The target is a DinB family protein from Alteromonadales.

Target sequence: MIESQLIILQQAKTYLTSVSEQQYTQIISPYFMSSAGAHMRHILDHYYAIINGLSEGLIDYDKRSRGGIIESCPQAALQSIQEISDFLNALTAHQLQQTIKLSTEISVTDKQVAIVDTSLAREIIFTGSHAVHHLATIKHIAQAQEIEVEGSLGIAPATATFLRAG

Starting minibinder sequence: MKLTEELKEAAKEYGVNYERFEETLEDFEEGRIDPFELYAILSDVLFEYEDDGLFDSPEQANELMEMLQEVYEEEQ

In silico complex, binder last:
């Protein structure tokens, strides 16, 4: 489980080492009105929701790091991914099965939320799946920029292994 | 049912900007835009909605993005 999450994060690292700040922040109008940096920041916001949630007792994916440098600086994003990787590598099996609270929105218009039980393992798996989808969008942005990217970018580790074997 | 119809129905159920979503899918079905354009436009709609916190849950956003990726891959 953690190994597959680290493979997803390695996809992000590989992308980040292959782009300039200009490419990372570029808007590819009219096709993509959000930069690769915006998608990367969104991915990392979700991982930090888990990290902060473990220490605070509540995961809240609606918290955003708007105005931070992750969206505009590939090196800042790389540093954040290293921090997240270190966190994941330090998790014990007991922690992975730990029950934790999740804030979920019941009604956006009435600004109502519910607090539900989940496990740390379930949220990490979800966050990895979430990251894969945004990495796929980042891949499409890079293709529109004519940037050469690894073929596995935006492909889930289980799917990528199956495709290599076939 | 076609994957594009399933995507449209799920987007409507989750309350995404259905008019823009439906028009884009219609353009695609009628050949006015290609699979890359479809992906680019709809992924933007979904990302704007998700990043603004407008889905009831992040799982709804993931489901729609997965379906969009499947539509794109089938048309390659």
């Amino acid at each position: 489980m953690i190994e597959s999450q680290l493979i997803i994060l390695q996809q992000a690292k590989t992308y980040l080492t292959s782009v300039s700040e200009q490419q990372y922040t570029q808007i590819i109008s009219p096709y993509f009105m959000s930069s690769a940096g915006a998608h990367m920041r969104h991915i990392l916001d979700h991982y930090y929701a888990i990290i902060n949630g473990l220490s605070e007792g509540l995961i809240d994916y609606d918290k955003r790091s708007r105005g931070g440098i992750i969206e505009s600086c590939p090196q800042a994003a790389l540093q954040s991914i290293q921090e997240i990787s270190d966190f994941l590598n330090a998790l014990t099996a007991h922690q992975l099965q730990q029950t934790i609270k999740l804030s979920t929105e019941i009604s956006v218009t009435d600004k109502q939320v519910a607090i539900v039980d989940t496990s740390l393992a379930r949220e990490i798996i979800f966050t990895g799946s979430h990251a894969v989808h945004h990495l796929a969008t980042i891949k499409h942005i890079a293709q529109a920029q004519e940037i050469e990217v690894e073929g596995s970018l935006g492909i889930a580790p289980a799917t990528a292994t199956f495709l290599r074997a076939g | 049912m076609k994957l594009t119809e399933e995507l449209k129905e799920a987007a409507k159920e989750y309350g995404v900007n259905y008019e823009r979503f439906e028009e884009t899918l219609e353009d695609f079905e009628e050949g006015r835009i290609d699979p890359f354009e479809l992906y680019a436009i709809l992924s933007d709609v979904l990302f704007e909605y998700e990043d603004d916190g407008l889905f009831d849950s992040p799982e709804q956003a993931n489901e729609l993005m997965e379906m969009l990726q499947e539509v794109y891959e089938e048309e390659q």

All structures and binding effects here are computed, and none has been checked by experiment.

## Design 1: p.Ile41Val + p.Glu50Leu

On the binder's third helix, Ile41 grazes target Tyr31, while Glu50 hydrogen-bonds to target His42, His130 and His134. The pair is predicted to weaken binding greatly. No reliable bound arrangement emerges. Leucine cannot make those bonds, a plausible cause, although valine may contribute.

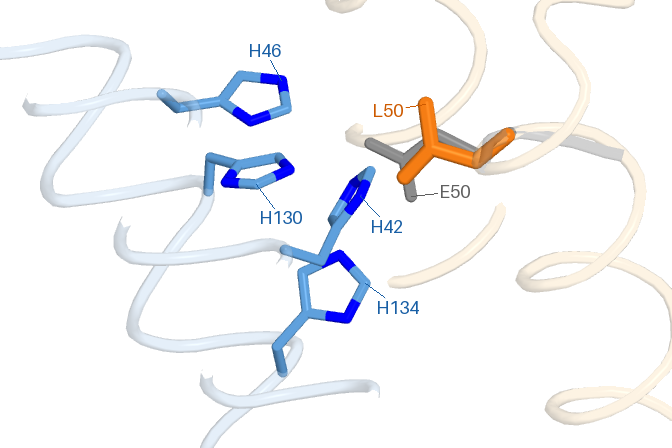
p.Glu50Leu laid onto the earlier pose near target His42, His130 and His134, with the old side chain gray, the new one orange and target residues blue. In every panel, a dashed line is a polar contact in that particular model; a bond that most other predictions lack is treated as absent in the text.

## Design 2: p.Glu50His + p.Gln69Thr

The histidine-bonding Glu50 now changes alongside Gln69, a fourth-helix residue that brushes target Ala136 and His140. This design scores far below the start and cannot be placed confidently. Histidine can hydrogen-bond, but probably cannot match a carboxylate's ability to accept several bonds at once.

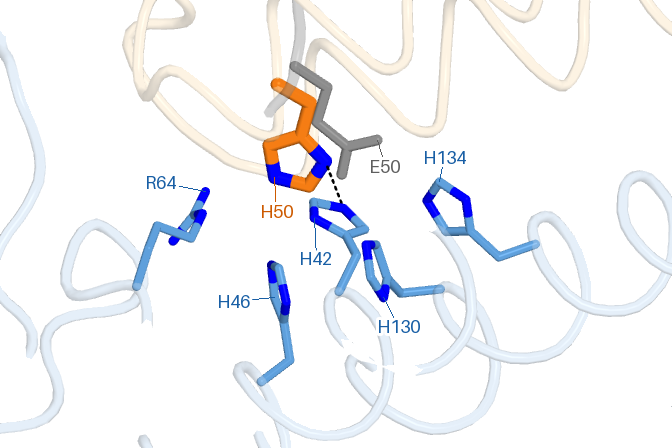
p.Glu50His with target His42, Arg64, His130 and His134.

## Design 3: p.Arg20Lys + p.Gln69Glu

Arg20, on the binder's second helix, has no lasting target contact, and Gln69 only skims the surface. These replacements are predicted to strengthen binding, and both enter the working design. Lys20 stays out of the interface, whereas Glu69 rests against target His133 and hydrogen-bonds to it. That carboxylate–histidine pairing is the likelier source of the gain.

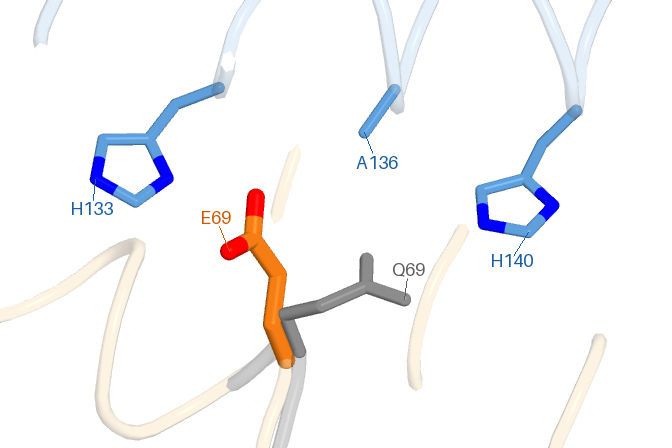
p.Gln69Glu beside target His133, Ala136 and His140.

## Design 4: p.Ser43Asn + p.Glu50Leu

Third-helix Ser43 lightly touches target Phe32 and Thr137. Binder Glu50 bonds to the target's histidine cluster and Arg64 backbone. The variant badly underperforms the working design in silico.

Asn43 packs against both its neighbors and bonds to target Thr137, and binder Asn62 gains a bond to target His130. However, Leu50 merely lies against target His42 and His130, and binder Tyr39 loses its packing with target Thr137. The added bonds apparently cannot make up for the glutamate network.

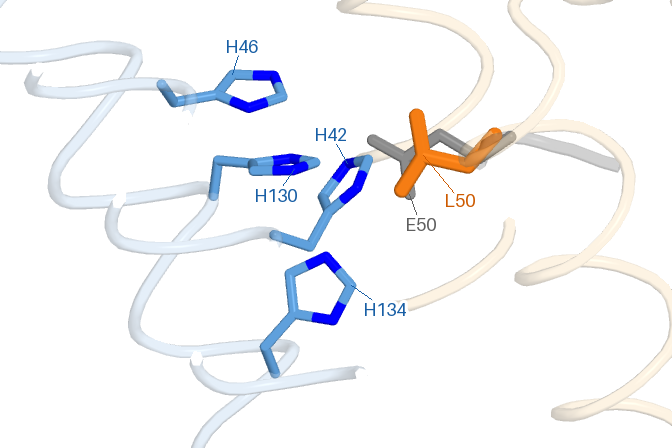
p.Glu50Leu among target His42, His46, His130 and His134.

## Design 5: p.Glu66Met + p.Glu69His

Both fourth-helix glutamates touch target His133, and Glu69 also hydrogen-bonds to it. Replacing them is predicted to diminish binding. Met66 keeps its contact, while His69 bonds to the His133 backbone and leans on target Ala136. Binder Tyr39 again loses packing with target Thr137. This patch may prefer acidic partners, though neither replacement is tested alone.

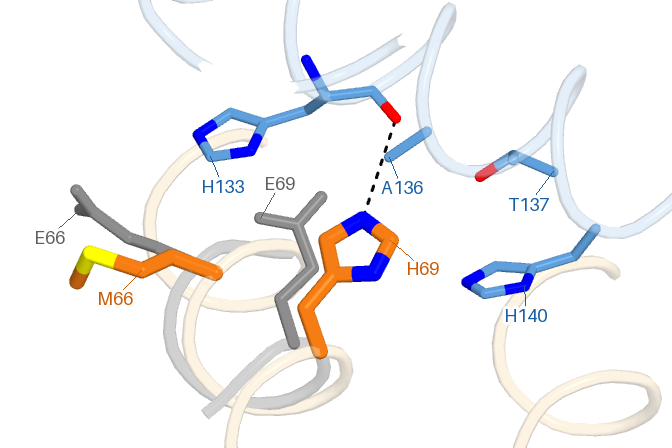
p.Glu66Met + p.Glu69His around target His133, Ala136 and Thr137.

## Design 6: p.Asn62Gln + p.Glu66Phe

Fourth-helix Asn62 nestles against target Phe126, His130 and His133, the last shared with binder Glu66. The result scores far below the working design. Gln62 trades target His130 for Ser129, and Phe66 still meets target His133. Larger side chains may fit poorly here, but these modest contact changes do not explain so large a drop.

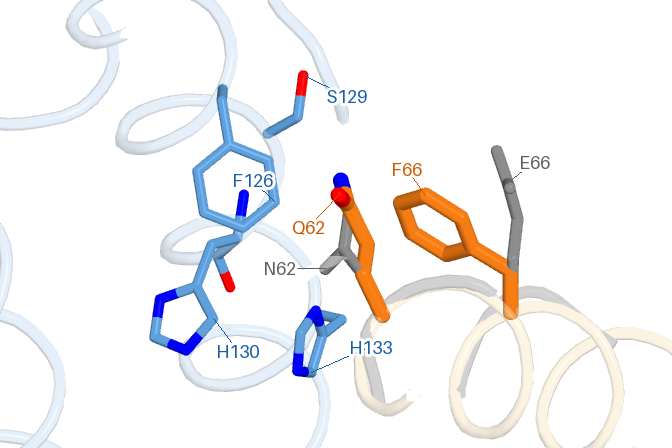
p.Asn62Gln + p.Glu66Phe with target Phe126, Ser129, His130 and His133.

## Design 7: p.Tyr39Ser + p.Asp56Ile

Third-helix Tyr39 packs against target Phe32, Thr137 and His140, bonding to Thr137's side chain and backbone. Asp56, in a binder loop, skims target Thr104, Glu105 and Ile106. The combination is predicted to weaken binding sharply, and it yields no dependable pose. Serine is probably too short to do tyrosine's job, though the loop replacement could also matter.

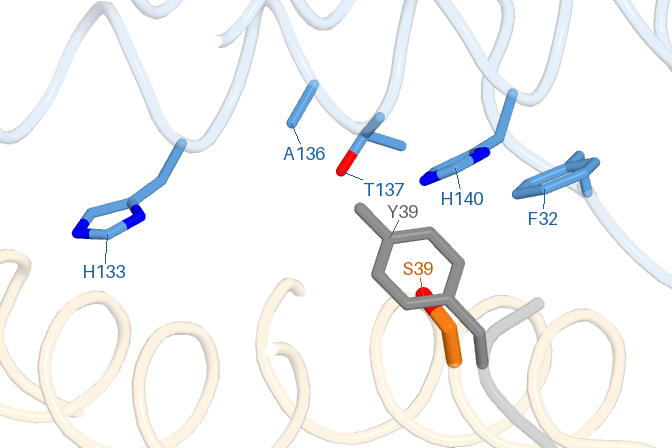
p.Tyr39Ser laid onto the earlier pose near target Phe32, Thr137 and His140.

## Design 8: p.Tyr39Gln + p.Met65Asn

Tyr39, the partner of target Thr137, changes together with fourth-helix Met65, which touches target His133. In silico, this design underperforms by a wide margin. Gln39 retains only target His140. Asn65 still reaches His133, but binder Glu69 loses its bond there. Removing both the ring and the methionine plausibly loosens the fit along this target helix.

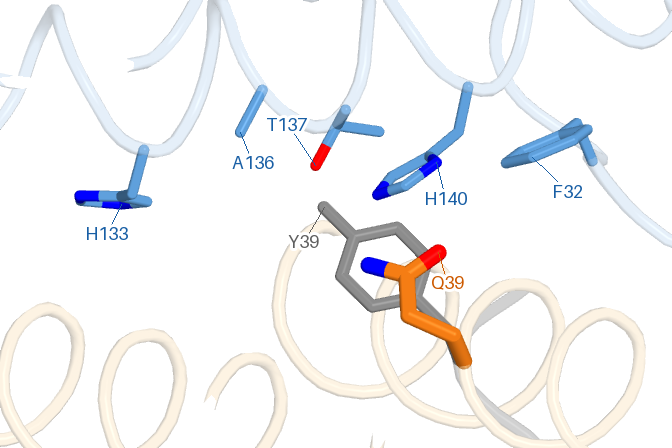
p.Tyr39Gln beside target Phe32, Thr137 and His140.

## Design 9: p.Tyr39Arg + p.Ser57Phe

Tyr39 spans target Phe32, Thr137 and His140, while binder loop residue Ser57 scarcely reaches target Thr104. This pair scores below the working design.

Arg39 packs against and bonds to His140 alone. Phe57 settles on Thr104, which also gains a bond from the binder's Asp56 backbone, but Glu69 loses its bond to target His133. The loop contacts may partly offset the missing tyrosine.

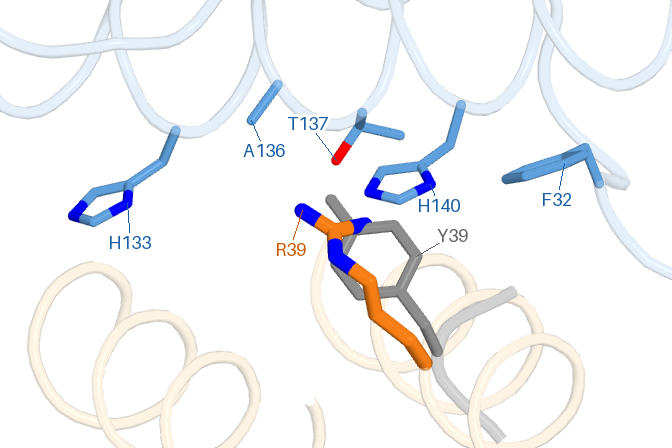
p.Tyr39Arg with target Phe32, Thr137 and His140.

## Design 10: p.Asp44Val + p.Gly53Tyr

Third-helix Asp44 hydrogen-bonds to the backbone of target Met33 and Ser34. Binder loop residue Gly53 brushes target Asp62, Arg64 and Val108. The replacements are predicted to diminish binding severely. With no trustworthy pose, the cause is uncertain: valine's side chain cannot bond to that backbone, and tyrosine may crowd a turn suited to glycine.

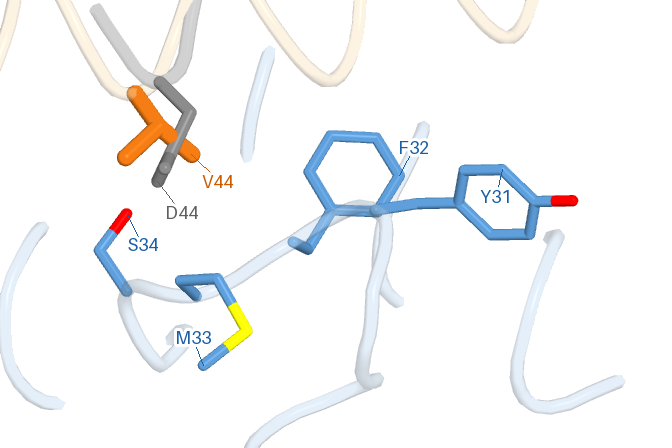
p.Asp44Val near target Phe32, Met33 and Ser34.

## Design 11: p.Phe36Trp + p.Ile41Met

In the working design's third helix, Phe36 contacts target Phe32 and His140, and Ile41 rests on target Tyr31. This pair is predicted to boost binding, and both replacements carry forward.

Trp36 keeps the old contacts and adds target Tyr31 and Ala144. Met41 stays on Tyr31, while binder Tyr39 loses contact with target Phe32. The larger indole probably bridges the target's loop and helix more fully, though methionine may share the credit.

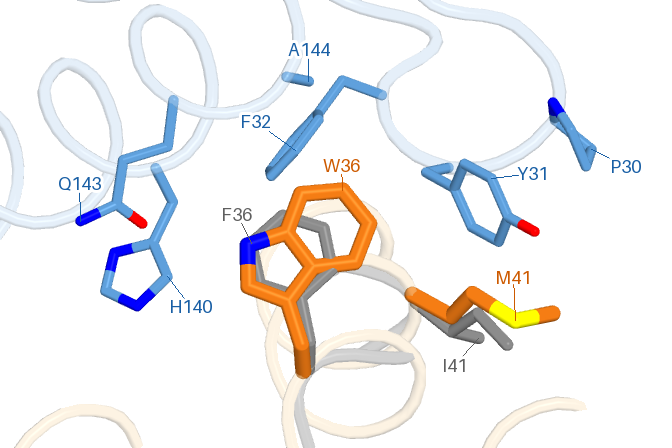
p.Phe36Trp + p.Ile41Met with target Tyr31, Phe32, His140 and Ala144.

## Design 12: p.Tyr18Asn + p.Met41Tyr

Tyr18 lies in a binder loop without persistent target contact, and Met41 touches target Tyr31. The variant outperforms the working design in silico and takes its place. Tyr41 covers target Pro30 as well as Tyr31, although binder Glu37 loses a bond to the latter. Aromatic rings pack well against proline, which may explain the gain. The contacts reveal no role for Asn18.

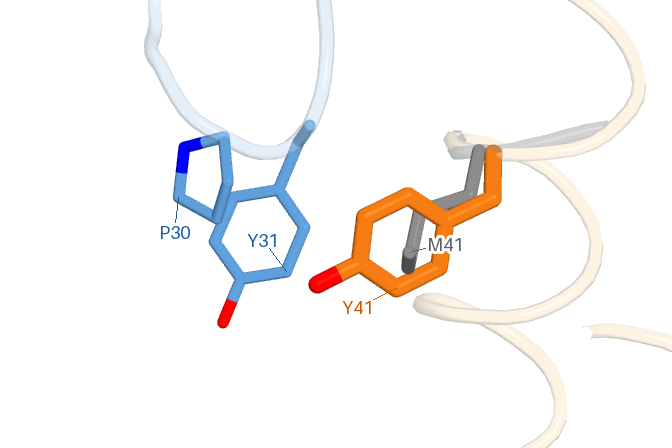
p.Met41Tyr beside target Pro30 and Tyr31.

## Design 13: p.Phe47Asn + p.Pro58Ile

Third-helix Phe47 sits among target Ser34, Ala38, His39, His42 and His134. Fourth-helix Pro58 meets target Tyr61 and Phe126. Replacing both is predicted to weaken binding.

Asn47 bonds to Ser34 but packs only against His39, and Ile58 shifts to target His46 and His130. Binder Asn62 gains contacts, while Glu37 leaves target Tyr31, and Asp44 and Glu50 lose bonds to target Ser34 and His42, respectively. Such scattered changes suggest that the binder sits differently without the two rings.

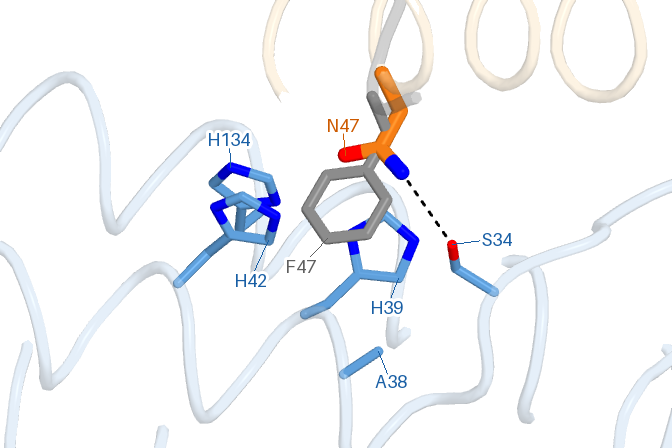
p.Phe47Asn among target Ser34, Ala38, His39, His42 and His134.

## Design 14: p.Asp44Glu + p.Phe55Tyr

Asp44 touches target Phe32 and Met33 and bonds to the Met33 and Ser34 backbone. Binder loop residue Phe55 grazes target Glu105 and Val108. This variant scores below the working design. Glu44 preserves those interactions and adds a bond to Ser34's side chain, while Tyr55 remains peripheral. The contacts do not explain the decline.

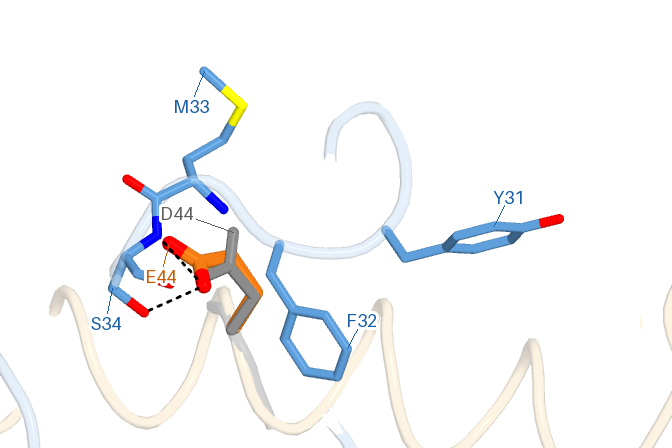
p.Asp44Glu with target Phe32, Met33 and Ser34.

## Design 15: p.Trp36Leu + p.Asp44Glu

Trp36 packs against target Tyr31, Phe32, His140 and Ala144 and bonds to target Gln143, while Asp44 holds the target loop's backbone. The pair is predicted to diminish binding greatly.

Leu36 only brushes His140, Glu44 bonds as in design 14, and binder Tyr41 loses target Pro30. Since Glu44 accompanies a smaller decline in that design, the missing indole probably accounts for the extra damage.

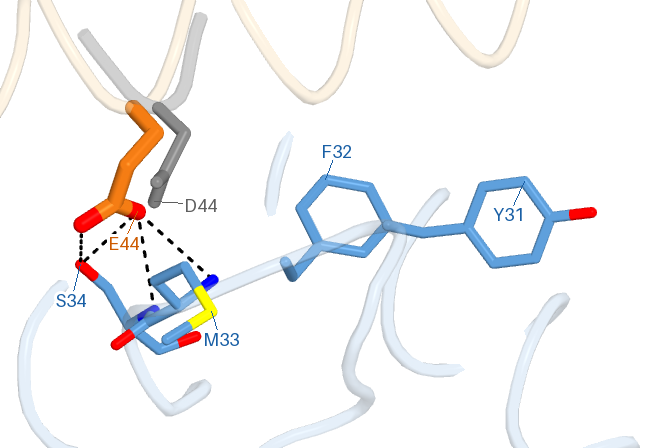
p.Asp44Glu near target Tyr31, Phe32, Met33 and Ser34.

## What the predictions favor

Design 12 is the best overall and scores far above the start. It carries p.Tyr18Asn + p.Arg20Lys + p.Phe36Trp + p.Ile41Tyr + p.Gln69Glu.

Final sequence: MKLTEELKEAAKEYGVNNEKFEETLEDFEEGRIDPWELYAYLSDVLFEYEDDGLFDSPEQANELMEMLEEVYEEEQ

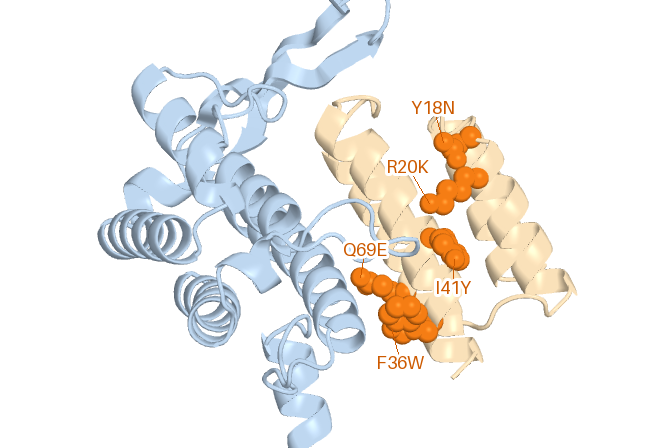
The final complex, with the target pale blue, the binder pale orange and side chains that differ from the start as orange spheres.

The binder's third and fourth helices carry the modeled interface. Because replacements come in pairs, preferences at single positions are inferences.

The predictions favor aromatics along the third helix: Trp36 bridging target Tyr31, Phe32 and His140, Tyr39 bonding to target Thr137, Tyr41 covering target Pro30 and Tyr31, and Phe47 filling the space beside target His39 and His42. They also favor well-placed carboxylates: Asp44 at the target's Met33–Ser34 backbone, Glu50 amid target His42, His130 and His134, and Glu69 at target His133. Binder Asp51 forms salt bridges with target Arg41 and Arg64, but is never varied.

The predictions argue against replacing the binder's rings at 36, 39 and 47 with nonaromatic side chains, removing the acids at 44, 50 and 69, or enlarging 62 and 66 together. An extra hydrogen bond is not enough reason to keep a replacement, since several designs gain one and still score lower.